Interviewer: The target is a DUF4136 domain-containing protein from Empedobacter: MRKIFLFGCILCFFNSCYSPKYALTDVLLNPDKKLVHLDKTFLLVKNNFPFNAVKFNEKVDNDFKSLFGSQLYLQQNFIDFDVNDFKYQLTEDELILIKEQTNKDYLLLLKTLLKPAYKNGKKDNSMNNNQVKREYHIILEAYDLQNLEKIYAKESGSILEFKHEGVSASTTSDVQLEKTFQLLFNDFKNFINK

The starting minibinder is: MKKVKFEFNGREVEVTENVVNIFRGGDKISVLLEEGEPAENVAYALLIFFYEADGKTPEEAIDVDEEELEELAELIEEAIEEVKQ

In silico complex, binder last:
């Protein structure tokens, strides 16, 4: 029994040293909102997608297509609205522009954001602490375009910490983003099945 | 919104009040500008991203060139000051 416990602890310890930590954060504090799935159209708009994350981009497309099928529409170009500009929040005027140009029922806005990194492990000091942090955030917002209302907003974050000490096996950026999205997308599926 | 643009190592960089944007073929990624964050830390995140985009592993990408880091950090800091004016 003690030997089995020790092996279990060793495996857990090694995994946590080299694996990203994942968490969801609620951005919208209105839990009574609902999404009507049947006979509705969904517009997916991607903002700030990393061009070097091929697996992440493929997973996103496949997951949303699998969920919505022919109800899903992709559009990245709009008149008088630059979707490439990062937006913490869309204005009502921007939502009206999107509604008028697309005639879709829902907007799904998927954003990525990178946090600052540091070389020496602490941002206010130059002591020898060779830690590196890679932190990604993915935000999904859903808007009811008929009512011009945000009905879902969640942020999925991931942090990978490692030391610059030579040989190690670390999760790639693409895999970290993929798993960060998977956590968010699973929560979104639960939201739409309410 | 006020934007300051410059080119670094063949890539467009754009500084706004809240983010630093990097562009490749119409795709954009943003590094957050938080109050009190040294520009060096923003530059380091961008350089790691550049190196990974060029095919380096995560471990290889964190070994950035110190002159490159200093140069990019200075450009970002100057752009942040210009955006605030």
């Amino acid at each position: 029994m003690r030997k089995i416990f020790l092996f279990g602890c060793i495996l857990c310890f090694f995994n946590s040293c080299y694996s990203p930590k994942y968490a969801l954060t609620d951005v919208l504090l209105n839990p009574d909102k609902k999404l009507v799935h049947l006979d509705k159209t969904f517009l997916l708009v991607k903002n700030n997608f990393p061009f070097n994350a091929v697996k992440f981009n493929e997973k996103v497309d496949n997951d949303f297509k699998s969920l919505f099928g022919s109800q899903l529409y992709l559009q990245q170009n709009f008149i008088d609205f630059d979707v490439n500009d990062f937006k913490y929040q869309l204005t009502e005027d921007e939502l009206i522009l999107i509604k008028e140009q697309t005639n879709k029922d829902y907007l799904l806005l998927l954003k990525t954001l990178l946090k600052p990194a540091y070389k020496n492990g602490k941002k206010d000091n130059s002591m020898n602490n060779n830690q590196v942090k890679r932190e990604y955030h993915i935000i999904l917002e859903a808007y009811d375009l008929q009512n011009l209302e945000k009905i879902y907003a969640k942020e999925s974050g991931s942090i990978l910490e490692f030391k610059h000490e030579g040989v190690s096996a670390s999760t790639t950026s693409d895999v970290q983003l993929e798993k960060t999205f998977q956590l968010l997308f699973n929560d979104f599926k639960n939201f739409i099945n309410k | 919104m006020k934007k300051v643009k410059f080119e670094f190592n063949g890539r467009e960089v754009e500084v706004t009040e809240n983010v630093v944007n990097i562009f490749r073929g119409g795709d954009k990624i943003s590094v957050l500008l938080e109050e009190g964050e040294p520009a060096e830390n923003v530059a380091y995140a961008l350089l790691i991203f550049f190196y990974e985009a060029d095919g380096k592993t995560p471990e290889e990408a964190i070994d950035v060139d110190e002159e490159e880091l200093e140069e990019l950090a200075e450009l970002i800091e100057e752009a942040i000051e210009e955006v605030k004016q």

Designer: All structures and binding effects here are computed predictions, not laboratory measurements.

Interviewer: What would you expect from F50V+P58D in the binder?

Designer: Expect much stronger binding, probably. Binder Pro58 rests against target Thr172, whereas Asp58 forms salt bridges with target Lys133 and Arg134 and hydrogen-bonds to Ser170. Binder position 50 has no consistent contact before or after, but this step cannot separate the mutations. Both enter the template, our best design so far.

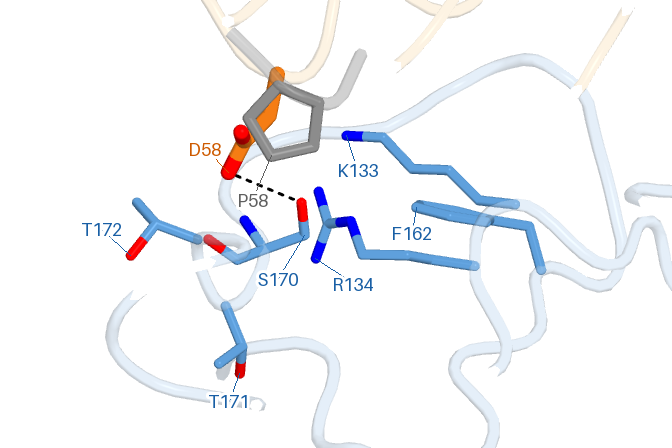
P58D near target Lys133, Arg134 and Ser170, with the old side chain gray, the new one orange and target residues blue. Here and below, any dashes link polar atoms that lie close in one sampled model; the text goes by what most predictions agree on, which may be fewer bonds.

Interviewer: Does K28G+A53F leave binding intact?

Designer: No, it is predicted to impair binding. Binder Lys28 hydrogen-bonds to target Asn48 and the Asn84 backbone, and glycine loses those bonds. Binder Phe53 keeps alanine's contacts with target Phe51 and Asn52 and adds Pro50, apparently without compensating. The template stays.

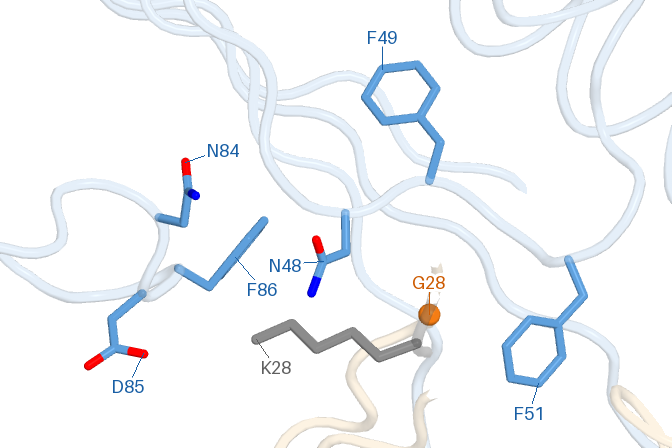
K28G near target Asn48 and Asn84.

Interviewer: Would K28W+E59V strengthen the binder's grip?

Designer: No, the predicted grip is far weaker, so neither is kept. No reliable pose emerges. Bulky tryptophan may fit poorly where binder Lys28 bonds to target Asn48 and Asn84, and valine removes binder Glu59's polar group near target Ser168.

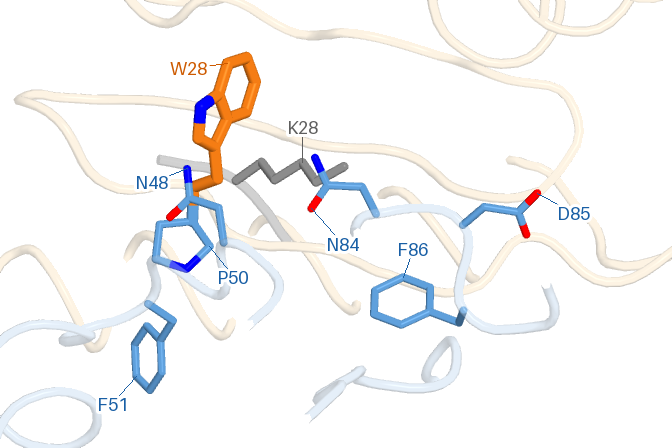
K28W near target Asn48, Asn84 and Phe86.

Interviewer: What would you expect from Y44L+F49R?

Designer: Expect much weaker binding, likely. Binder Leu44 still touches target Ala117, Tyr118 and Lys119. Binder Arg49 keeps target Leu114 and bonds to the Phe51 backbone, but loses phenylalanine's packing against Pro50, Phe51 and Asn52. A charge probably suits this largely nonpolar patch poorly. The template is unchanged.

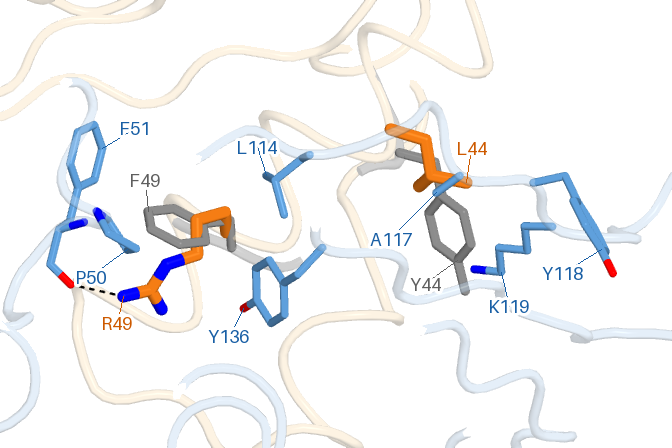
F49R and Y44L near target Pro50, Phe51, Leu114 and Tyr118.

Interviewer: Does D27G+E37V leave binding intact?

Designer: Yes, and predicted binding improves, so both join the template. Binder Gly27 only grazes target Phe51, which aspartate lay against. Binder Val37 keeps target Pro116 while giving up glutamate's hydrogen bond to Tyr118. Removing charges beside nonpolar rings may help, though neither mutation can take sole credit.

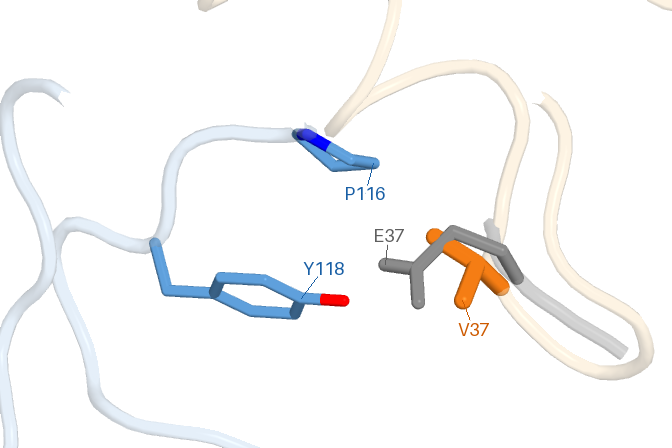
E37V beside target Pro116 and Tyr118.

Interviewer: Would I29R+N41S strengthen the grip?

Designer: No, the modelled grip weakens greatly, with no trustworthy pose. Binder Ile29 sits against target Pro50 and Leu114, an unlikely home for arginine's charge. Binder Asn41 bonds to the target's Ala117 backbone and touches Tyr118, which serine may be too short to match. Both are dropped.

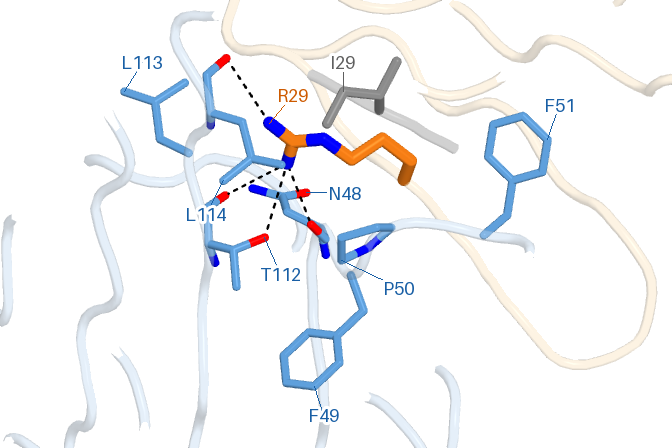
I29R near target Pro50 and Leu114.

Interviewer: What would you expect from V31E alone?

Designer: Expect far weaker binding, so valine stays. In the binder's fourth strand, Val31 nestles against target Leu114, Lys115 and Pro116. The variant has no dependable pose, but burying a carboxylate there probably costs more than the nearby lysine repays.

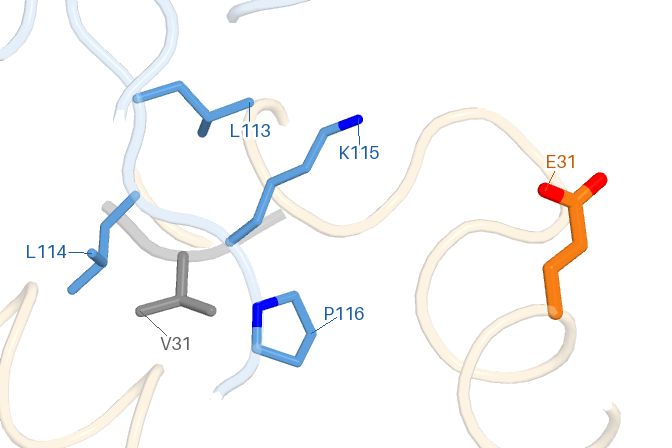
V31E, with the variant laid onto the earlier design's pose, near target Leu114, Lys115 and Pro116.

Interviewer: Does I29L+E52L leave binding intact?

Designer: No, computed binding is impaired, and the pose shifts. Binder Leu29 retains isoleucine's contacts with target Pro50 and Leu114. Binder Leu52 loses glutamate's salt bridge to target Arg134 and hydrogen bond to Ser173, making it the likelier cause, though this step doesn't isolate it. Neither is kept.

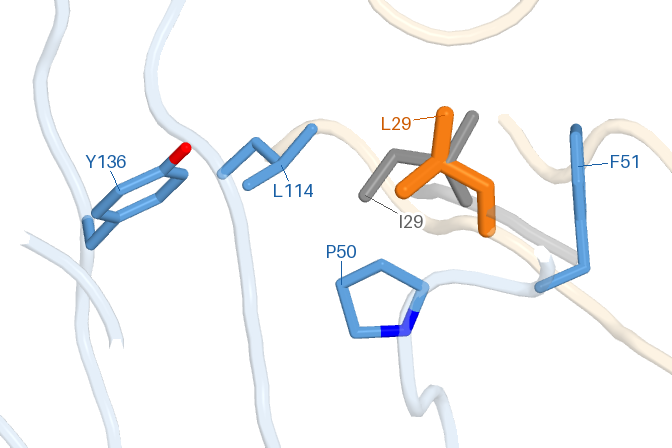
I29L near target Pro50 and Leu114.

Interviewer: Would D58P strengthen the grip?

Designer: Yes, it strengthens predicted binding, and proline returns to the template. Binder position 58 trades a salt bridge with target Lys133 for packing against Phe162, Ser170 and Thr172. The compact ring seems to suit this part of the binder's second helix. That suggests F50V drove the first step's gain, though the contacts there don't explain how.

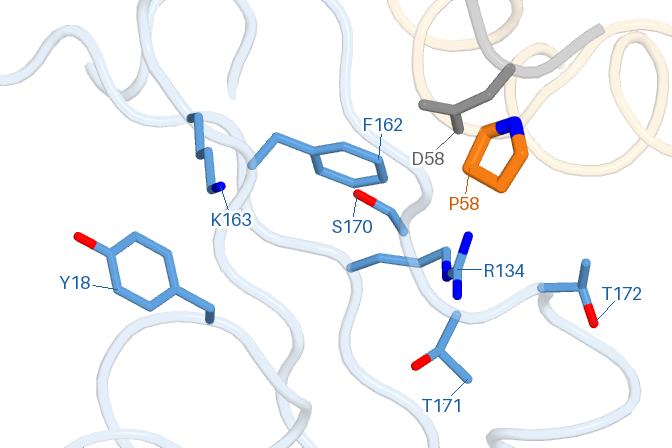
D58P near target Phe162, Ser170 and Thr172.

Interviewer: What would you expect from T16A+I62Y?

Designer: Expect much weaker binding, likely. Binder Ile62 touches target Val132 and Phe162; tyrosine exchanges Phe162 for His164, and binder Pro58 loses Phe162 too. The larger ring may disturb this cluster. Binder loop position 16 has no lasting target contact, although an indirect effect is possible. The template holds.

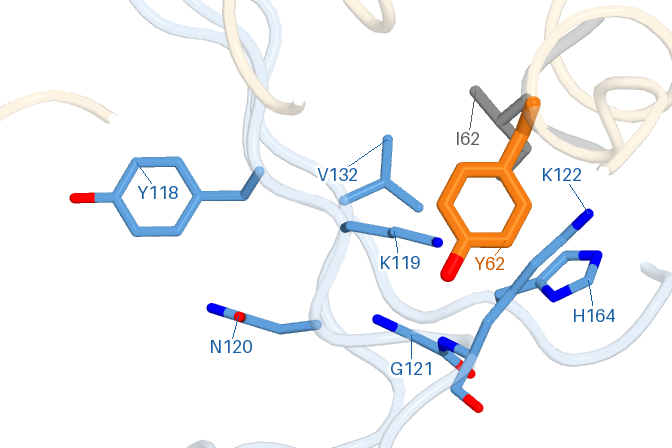
I62Y near target Val132 and His164.

Interviewer: Does F23Y+I48Q leave binding intact?

Designer: No, predicted binding suffers badly, so both are discarded. The contacts explain little: binder Phe23 merely brushes target Phe51, and binder position 48 skims the area around target Ala117, Val132 and Arg134 with either residue. Both mutations add polarity, which might unsettle the binder's own packing.

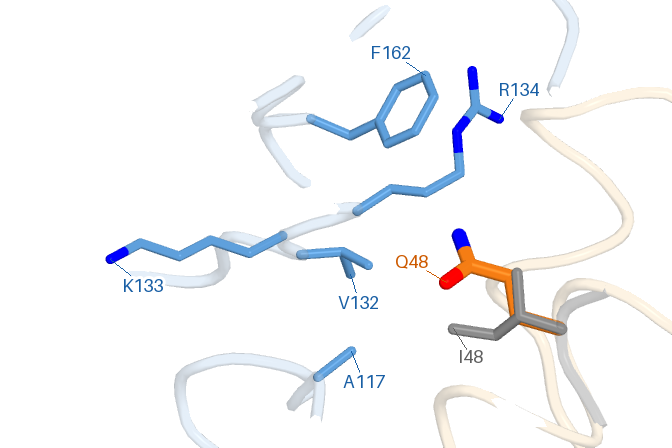
I48Q near target Ala117, Val132 and Arg134.

Interviewer: Would P58Y+E59T strengthen the grip?

Designer: No, the computed grip is far weaker, without a credible pose. Tyrosine may crowd binder Pro58's niche by target Phe162 and Thr172, while threonine may not reach target Ser168 and Ser170, which binder Glu59 hydrogen-bonds to. The template stays.

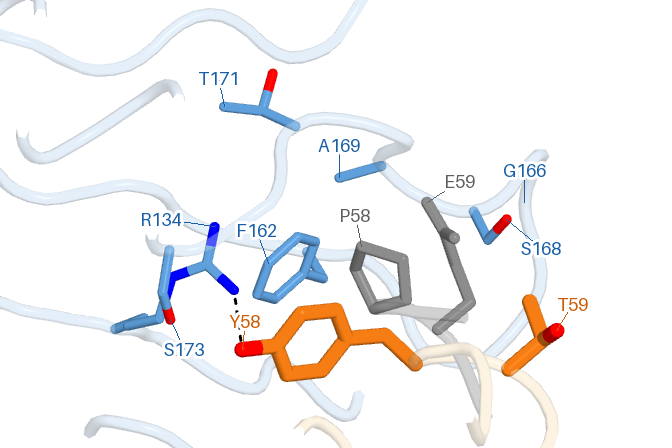
P58Y and E59T near target Phe162 and Ser168.

Interviewer: What would you expect from E52L by itself?

Designer: Expect far weaker binding, in a different pose. Binder Glu52's salt bridge with target Arg134 and hydrogen bonds with Ser173 vanish, leaving leucine in faint contact with target Glu135 and His137. Glutamate stays, apparently as a polar anchor that positions the binder's first helix.

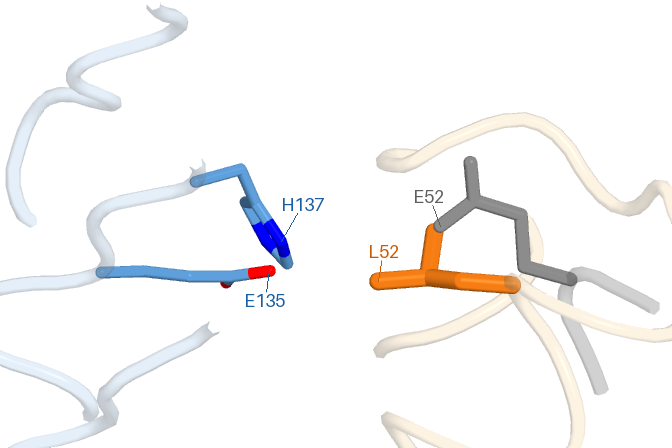
E52L, with the old binder laid onto the new pose, near target Glu135 and His137.

Interviewer: Does V37E+P58I leave binding intact?

Designer: No, it impairs modelled binding. Binder Glu37 still meets target Pro116 but puts a charge beside it. Binder Ile58 keeps target Phe162 while losing Ser170 and Thr172. Either could contribute, and neither is adopted.

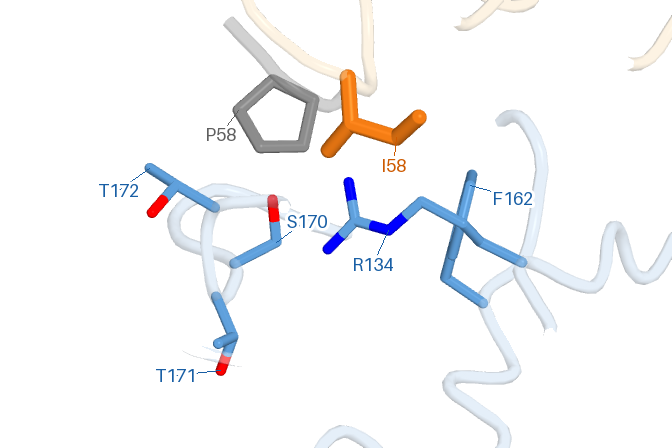
P58I near target Phe162, Ser170 and Thr172.

Interviewer: Would F49L+E66Q strengthen the grip?

Designer: No, the predicted grip weakens sharply. Binder Leu49 keeps target Leu114 and Tyr136 and gains Asn52, but loses Pro50, Phe51 and Ser173. Binder Gln66 reduces a salt bridge with target Lys119 to a hydrogen bond. Both the lost ring and the lost charge may matter, and the template is unchanged.

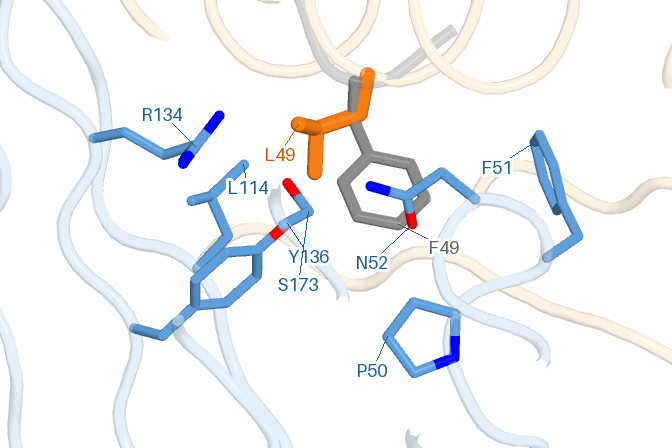
F49L near target Pro50, Phe51, Leu114 and Tyr136.

Interviewer: Which design ranks highest overall?

Designer: The one carrying D27G+E37V+F50V, predicted to bind far better than the start, with a confidently modelled interface: MKKVKFEFNGREVEVTENVVNIFRGGGKISVLLEEGVPAENVAYALLIFVYEADGKTPEEAIDVDEEELEELAELIEEAIEEVKQ

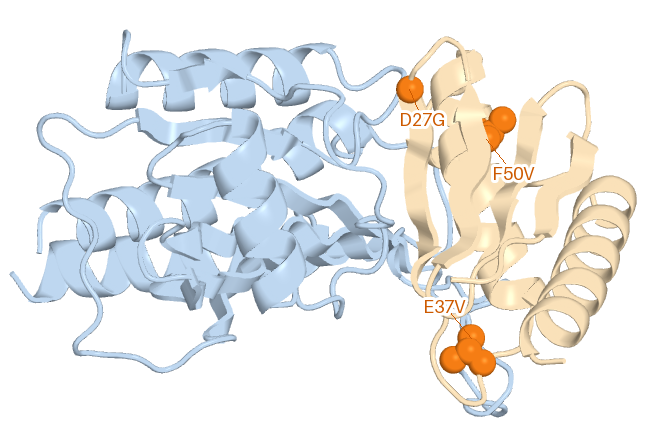
The whole final complex, with the target pale blue, the binder pale orange and side chains that differ from the start as orange spheres.

Interviewer: What does this target want from a binder?

Designer: The predictions favor backbone pairing, from binder Ser30 and Leu32 to target Leu114 and from binder Asn41 to target Ala117, surrounded by nonpolar packing. Binder Ile29, Val31, Val37 and aromatic Phe49 cover the target surface formed by Pro50, Phe51, Leu114 and Pro116. Smaller residues are favored at binder positions 27 and 50, with Val50 touching target Phe51 in the final model. Binder Pro58 and Ile62 fit against target Phe162.

They also favor polar anchors, most clearly an acid at binder position 52 for target Arg134 and Ser173. Paired mutations give less direct support for binder Lys28 by target Asn84, binder Glu59 by target Ser168 and Ser170, and binder Glu66 by target Lys119. They disfavor charge at binder position 31 and leucine at 52, and probably also charge at 29 or 49, bulky rings at 58 or 62, and added polarity at 23 or 48.